A nanobody against an iron-molybdenum cofactor biosynthesis domain

The starting design was a 112-residue nanobody that sat with its CDR2 and neighbouring framework against a dinitrogenase iron-molybdenum cofactor biosynthesis domain-containing protein from Desulfurococcus. All structures and outcomes here are computed, and none was tested experimentally.

Target: MRYVLFTMRDGRISGFKLASEVVLYNIEENKPEKSIRNTGIETLEELIEEYDTWLLFTREISGEDKELVEEMGVKVVVTSLETIDEVIGEFFTG

Starting nanobody: EVQLVESGGGLVQAGGSLRLSCVASGITVSTSPLAWYRQPPGNERDWVATIGKTEAIYADSVKGRFTVSRDNAKNTLYLQMNSLEPEDTATYYCWDYFNKIWGQGTLVTVSS

Modelled complex:
């Protein structure tokens, strides 16, 4: 419950396959924790196992990719919000 | 101080409906980052839904069946649960992300 994930490209939330990086965000401390430019499934799985995370925010995702991610124990949220700050402000800060 | 008090749980047959309430004090529900979680018997707490300022997000297992809403006049968060299934059996908690506080929970039992 401490961390959420974002697929990112050029400073904006991106589609899953278009991502150039994945950002791990600490919602308890309200700051980015880690950013990883290797967006391969193995790298994502390592992040999910190491950190207490349960949500991935993305612009879009195929059904096949969504199943792979959710098998790792993370729920996928498709959002039209453009930035991490917008998502955090909408759902996680008062 | 901040308190969250859940109610509305009970025994219901599969296919039925329940509405859970989370009455808050010490915070303003209309502007607070709140969520519903549930803990099935013998399992960890699992995320159900988070209500944002303009929209809500749901776990896939409840999407289309559950709806979260606020009643500002009563300072209360609701979870409307429709088309209940036995796997929805759990203790349901509301959670305040900002103050990091849980309610005491309310038990929902869905029989087949």
């Amino acid at each position: 419950m401490r961390y959420v994930l974002f697929t990112m490209r050029d400073g904006r939330i991106s589609g899953f396959k278009l991502a150039s990086e994945v950002v791990l965000y600490n919602i308890e401390e309200n700051k980015p924790e880690k950013s990883i430019r290797n967006t391969g499934i193995e790298t994502l799985e390592e992040l999910i196992e190491e950190y207490d995370t349960w949500l991935l925010f993305t612009r879009e995702i195929s059904g096949e990719d969504k199943e792979l991610v959710e098998e790792m124990g993370v729920k996928v949220v498709v959002t039209s919000l453009e930035t991490i700050d917008e998502v955090i402000g909408e759902f996680f800060t008062g | 101080e901040v308190q969250l008090v859940e109610s509305g749980g009970g025994l219901v047959q599969a296919g039925g409906s329940l509405r859970l309430s989370c009455v808050a004090s010490g915070i303003t529900v209309s502007t607070s980052p709140l969520a519903w979680y549930r803990q099935p018997p013998g399992n960890e707490r699992d995320w159900v839904a988070t209500i944002g300022k303009t929209e809500a997000i749901y776990a896939d297992s409840v999407k289309g069946r559950f709806t979260v809403s606020r009643d500002n006049a009563k300072n209360t968060l609701y979870l409307q649960m429709n088309s209940l299934e036995p796997e929805d059996t759990a203790t349901y908690y509301c959670w305040d992300y900002f103050n990091k506080i849980w309610g005491q929970g309310t038990l929902v039992t869905v029989s087949s």

Numbering is sequential along each chain, without an antibody scheme. The nanobody's K53, T54 and E55 hydrogen-bonded to E90 in the target's C-terminal helix, while its I57 lay against target F57, V77 and F91. Framework W47 rested on target W54, L55 and K75, and CDR3's Y97 on target I27, W54 and F92. Each variant was made from the best design so far, the parent, and compared with it.

The first variant, S32A, P33R and F98R, was predicted to strengthen binding and became the parent. In CDR1, proline had touched only target F92 and T93. Arginine lay along target E90 through G94 and hydrogen-bonded to the backbone of G89 and E90, a natural fit because a helix end exposes carbonyls. Binder K53 lost its own bond to G89, R98 only grazed the target's tail, and A32 made no lasting contact. R33 looks like the main contributor, though it was not isolated.

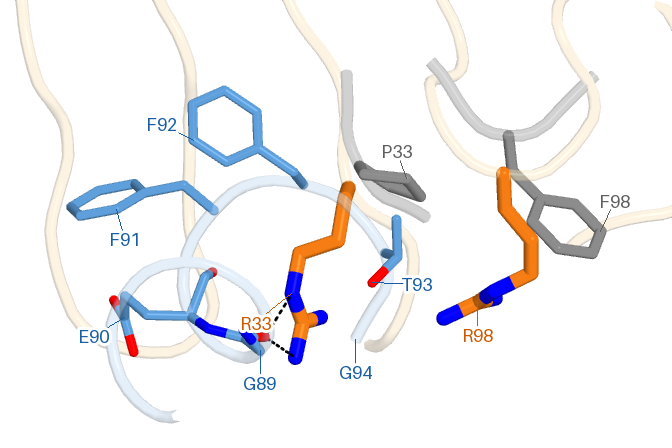
P33R and F98R beside target G89 to G94, with old side chains gray, new ones orange and target residues blue. These views use one predicted model apiece and draw its polar contacts as dashes; the text counts only contacts that most of the models share.

With R33V and E55Q, predicted binding was much weaker. The variant could not be placed reliably, so there were no new contacts to read. Valine has neither arginine's reach nor its side-chain donors for the target's carbonyls, which may explain the loss.

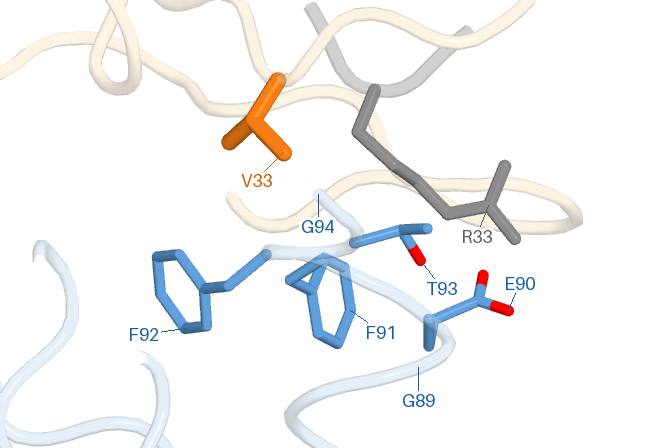
R33V beside target G89 to G94.

R33K, T54P and Y97N were far inferior by the score, and left the binding mode uncertain. Proline lacks the hydroxyl and backbone NH that binder T54 could offer target E90, and asparagine replaces a ring that had leaned on target F92. Either could have hurt, as could lysine's smaller head group.

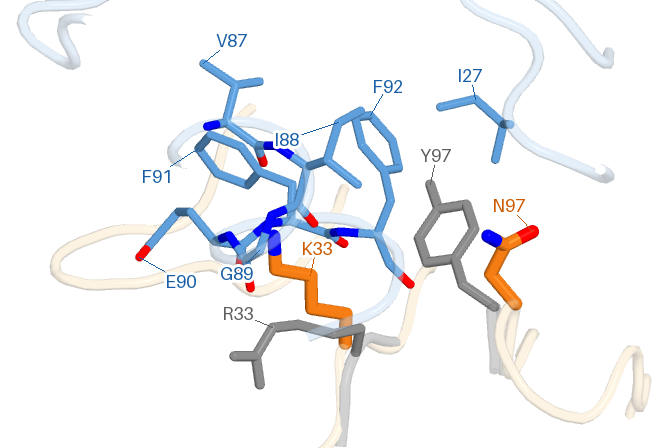
R33K and Y97N overlaid on the parent's pose, with target I27 and V87 to F92.

After K53R and Y97V, the modelled interface deteriorated sharply. In CDR2, R53 kept the backbone hydrogen bonds to target E90 but lost lysine's packing against it. V97 still touched target F92, whereas binder R33 no longer did. Looser packing around the helix end is plausible, but these changes seem small for such a drop.

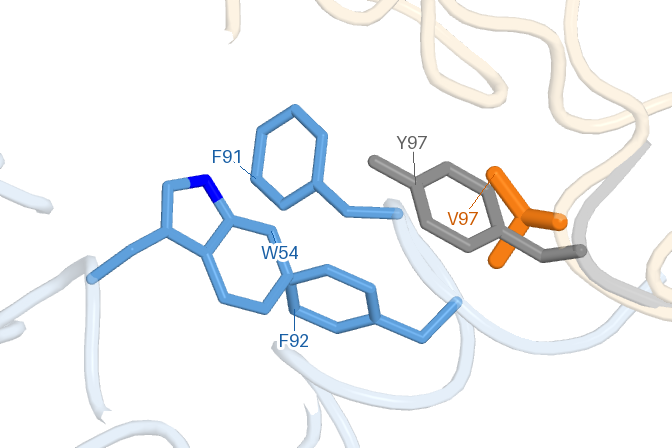
Y97V with target W54, F91 and F92.

G52E, K53H and A56T greatly reduced predicted binding, and no dependable complex emerged. Binder G52 had lain just beside target E90 and F91, so glutamate there probably brought both crowding and repulsion. Histidine also replaced the lysine that lay along E90; position 56 had no regular contact to lose.

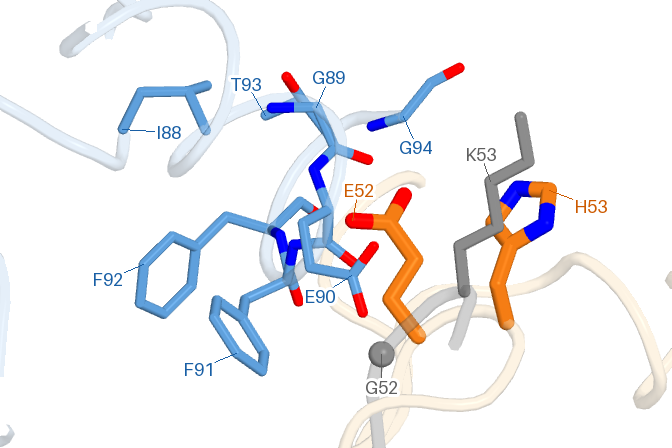
G52E and K53H superposed on the parent's pose, with target I88 to G94.

R33K with A56K was also predicted to weaken binding severely, with no trustworthy placement. Lysine keeps the charge at 33 but cannot spread hydrogen bonds as a guanidinium can. That suggests charge alone is insufficient, although the added lysine in CDR2 may share the blame.

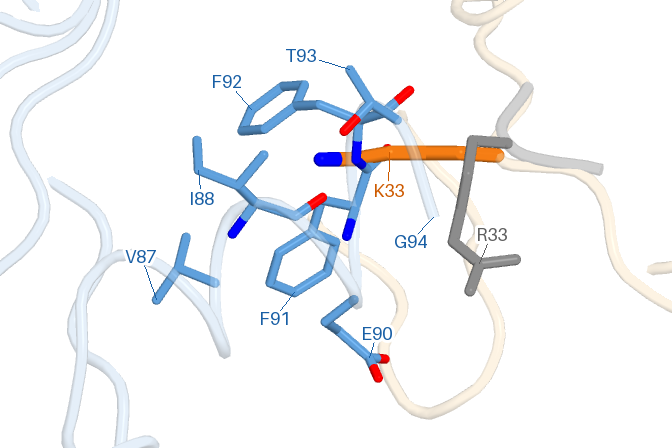
R33K set onto the parent's pose, near target V87, I88 and E90 to G94.

For E55Y, A56T and A59W, predicted binding was far weaker, and the docking was unresolved. Binder E55 had lain on target F91 with its backbone bonded to E90, while the alanines had no stable contacts. The larger side chains may have disturbed the way CDR2 settles onto the target.

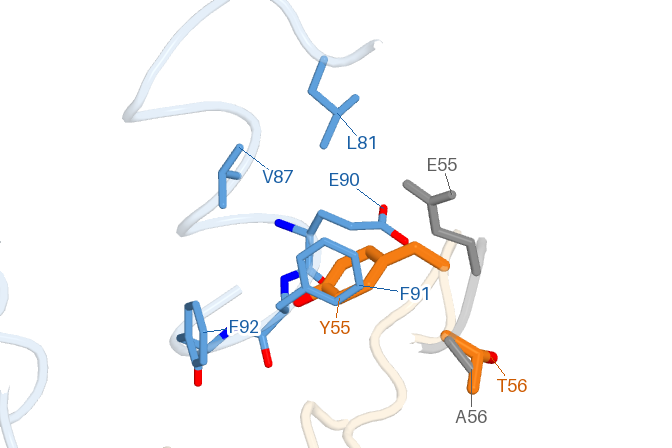
E55Y and A56T on the parent's pose, with target L81, V87 and E90 to F92.

With T50I and E55Q, the modelled interface improved, and both edits were carried forward. Isoleucine extended position 50's contact from target F91 to W54 and F92 as well. Glutamine kept the backbone bond to target E90 and the contact with F91 while removing a negative charge next to E90, which probably relieved repulsion. The earlier poor result with E55Q therefore points more toward its companion, R33V.

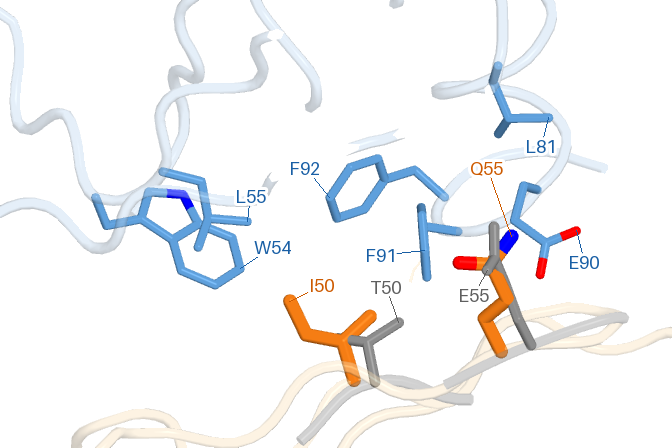
E55Q and T50I with target W54, L55, L81 and E90 to F92.

T31S, I50T and Y58F were superior by the score and gave the next parent. Restoring threonine shrank position 50's contact back to target F91, so isoleucine's extra packing was apparently dispensable. Binder residue 31 had no persistent contact either way, and F58 only brushed target K75, as tyrosine had. The contacts do not explain this gain.

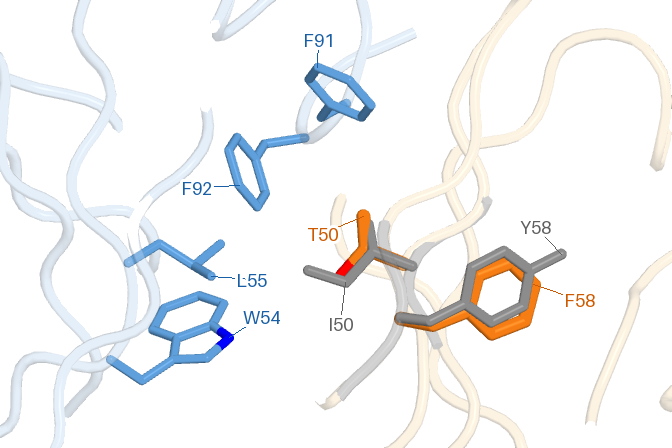
I50T and Y58F with target W54, L55, F91 and F92.

R33D, G52A and I57L strongly reduced predicted binding and yielded no credible arrangement. Aspartate put a negative charge where arginine had met the target's carbonyls, a likely mismatch. Alanine added bulk beside target E90, and leucine changed the branching of a side chain seated on target F57, K75, V77 and F91.

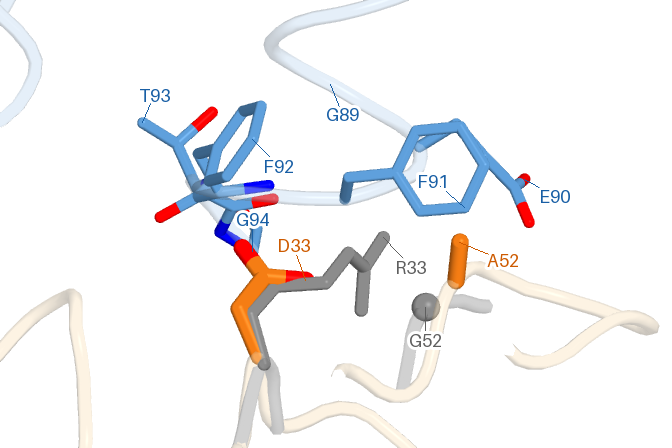
R33D and G52A laid onto the parent's pose, with target G89 to G94.

R33K, I51K and R98N were much inferior by the score. Here lysine could be seen lying along target E90 to T93, but it traded arginine's bonds to G89 and E90 for one to the T93 backbone. Binder position 51 lost its faint contact with target F91, N98 remained peripheral, and binder I57 left target K75. Lysine seems to cap the helix less well, though a charge at the normally inward-facing position 51 could also be costly.

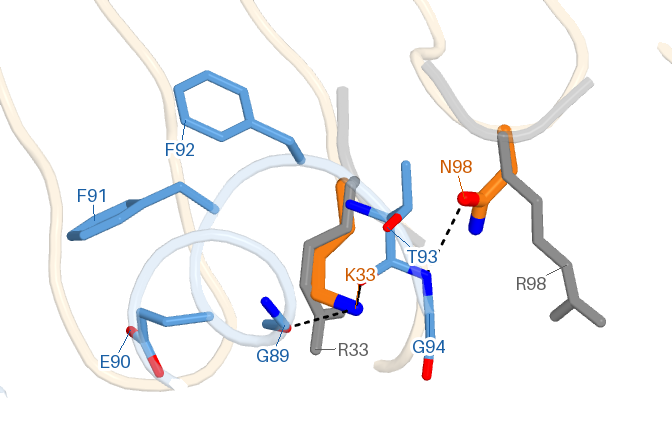
R33K and R98N beside target G89 to G94.

With R33Q and Q55H, the modelled interface deteriorated greatly. Glutamine kept the bond to target G89 but lost hold of E90 and G94. H55 added a hydrogen bond to target E90, and binder K53 regained one to G89, while binder I57 and Y97 lost target K75 and I27 respectively. The new bonds apparently could not offset the lost contacts.

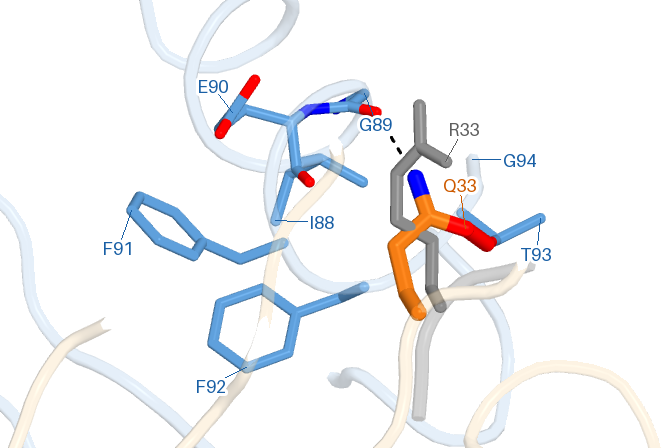
R33Q beside target I88 to G94.

G52L, I57Y and F58W were predicted to weaken binding drastically, leaving the nanobody's position undefined. All added bulk: beside target E90, on the hydrophobic patch around target V77, and near target K75. Crowding is a reasonable inference, though its source cannot be singled out.

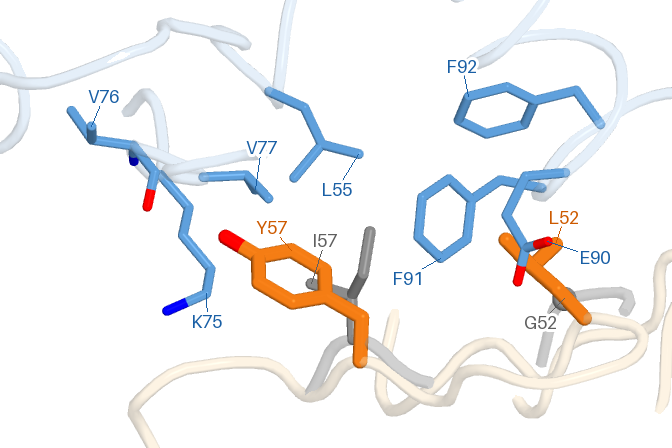
I57Y and G52L overlaid on the parent's pose, with target L55, K75 to V77 and E90 to F92.

A56S and F58Y left predicted binding much reduced. S56 skimmed target F91 as alanine had, and Y58 lost the light contact with target K75. Binder I57 also left K75, binder D60 switched its salt bridge from K75 to target K66, and binder D46 took up K75. This suggests a shift on the framework side, but hardly explains the size of the loss, since earlier parents carried Y58.

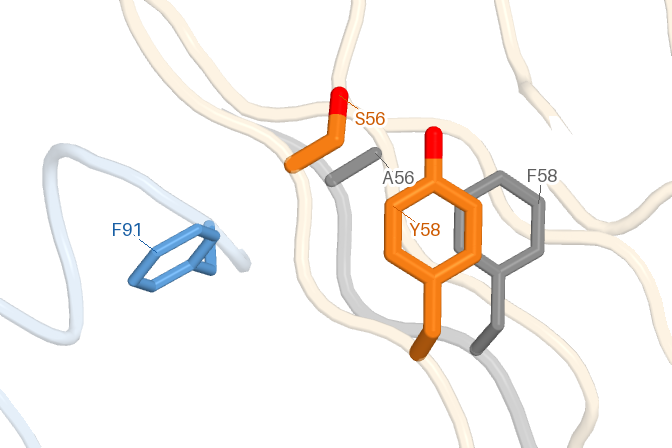
A56S and F58Y with target F91.

T50W with G52N was far inferior by the score and produced no convincing complex. Position 50 had accommodated threonine and isoleucine against target F91, but tryptophan may be too large. Asparagine also filled the space that glycine had left beside target E90 and F91.

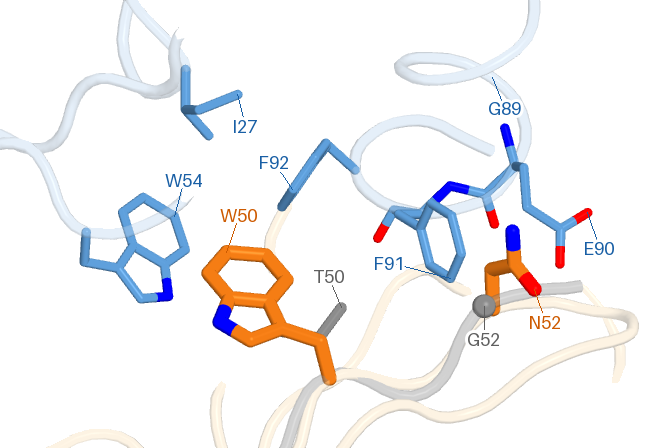
T50W and G52N superposed on the parent's pose, with target I27, W54 and G89 to F92.

With Q55Y, Y97L and K100N, predicted binding was far weaker, and the orientation was uncertain. In the parent, Y97 had bridged target I27 and F92, and K100 had lain on target E28 and bonded to its backbone. Shorter side chains may have loosened this CDR3 hold, and tyrosine at 55 may fit poorly beside target F91.

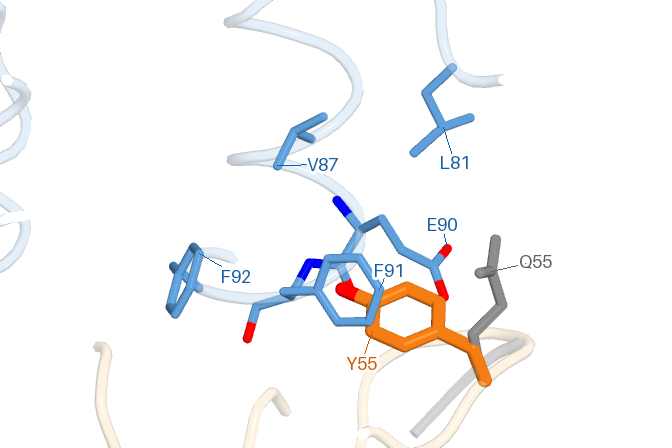
Q55Y on the parent's pose, with target L81, V87 and E90 to F92.

The best design overall came from the ninth variant and differed from the start by T31S, S32A, P33R, E55Q, Y58F and F98R. It was far superior to the start by the score, with a confidently predicted interface.

Final nanobody: EVQLVESGGGLVQAGGSLRLSCVASGITVSSARLAWYRQPPGNERDWVATIGKTQAIFADSVKGRFTVSRDNAKNTLYLQMNSLEPEDTATYYCWDYRNKIWGQGTLVTVSS

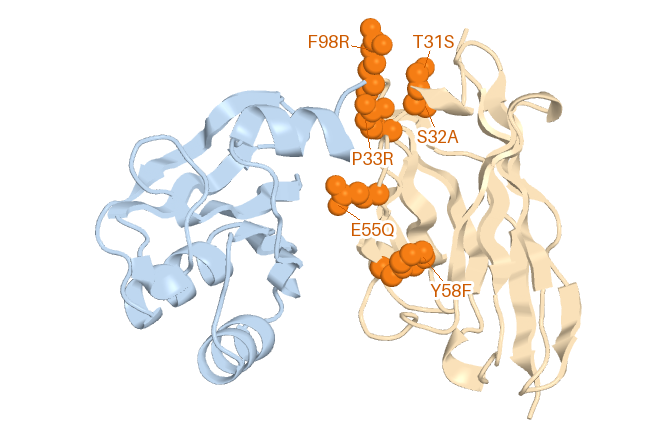
The whole final complex, target pale blue and nanobody pale orange, with side chains that differ from the start as orange spheres.

The predictions favor a binder that caps the target's C-terminal helix and covers the hydrophobic surface beside it. That means arginine at binder position 33 for the G89 and E90 backbone, with binder K53, T54 and a neutral Q55 around target E90. The hydrophobic contact is carried by binder W47 on target W54 and L55, binder I57 on target F57, V77 and F91, and a modest side chain such as threonine at 50. At the edges, the preferred design keeps binder F58 and D60 near target K75, binder Y97 on target I27 and F92, and binder K100 on target E28.

The predictions disfavor replacing the binder's R33, even with lysine, adding any side chain at G52, shrinking Y97, or putting large rings at 50, 55 or 57. Variants that replaced A56 also fared poorly. Because edits always came in groups, these preferences are patterns across variants, and the effect of any single edit remains an inference.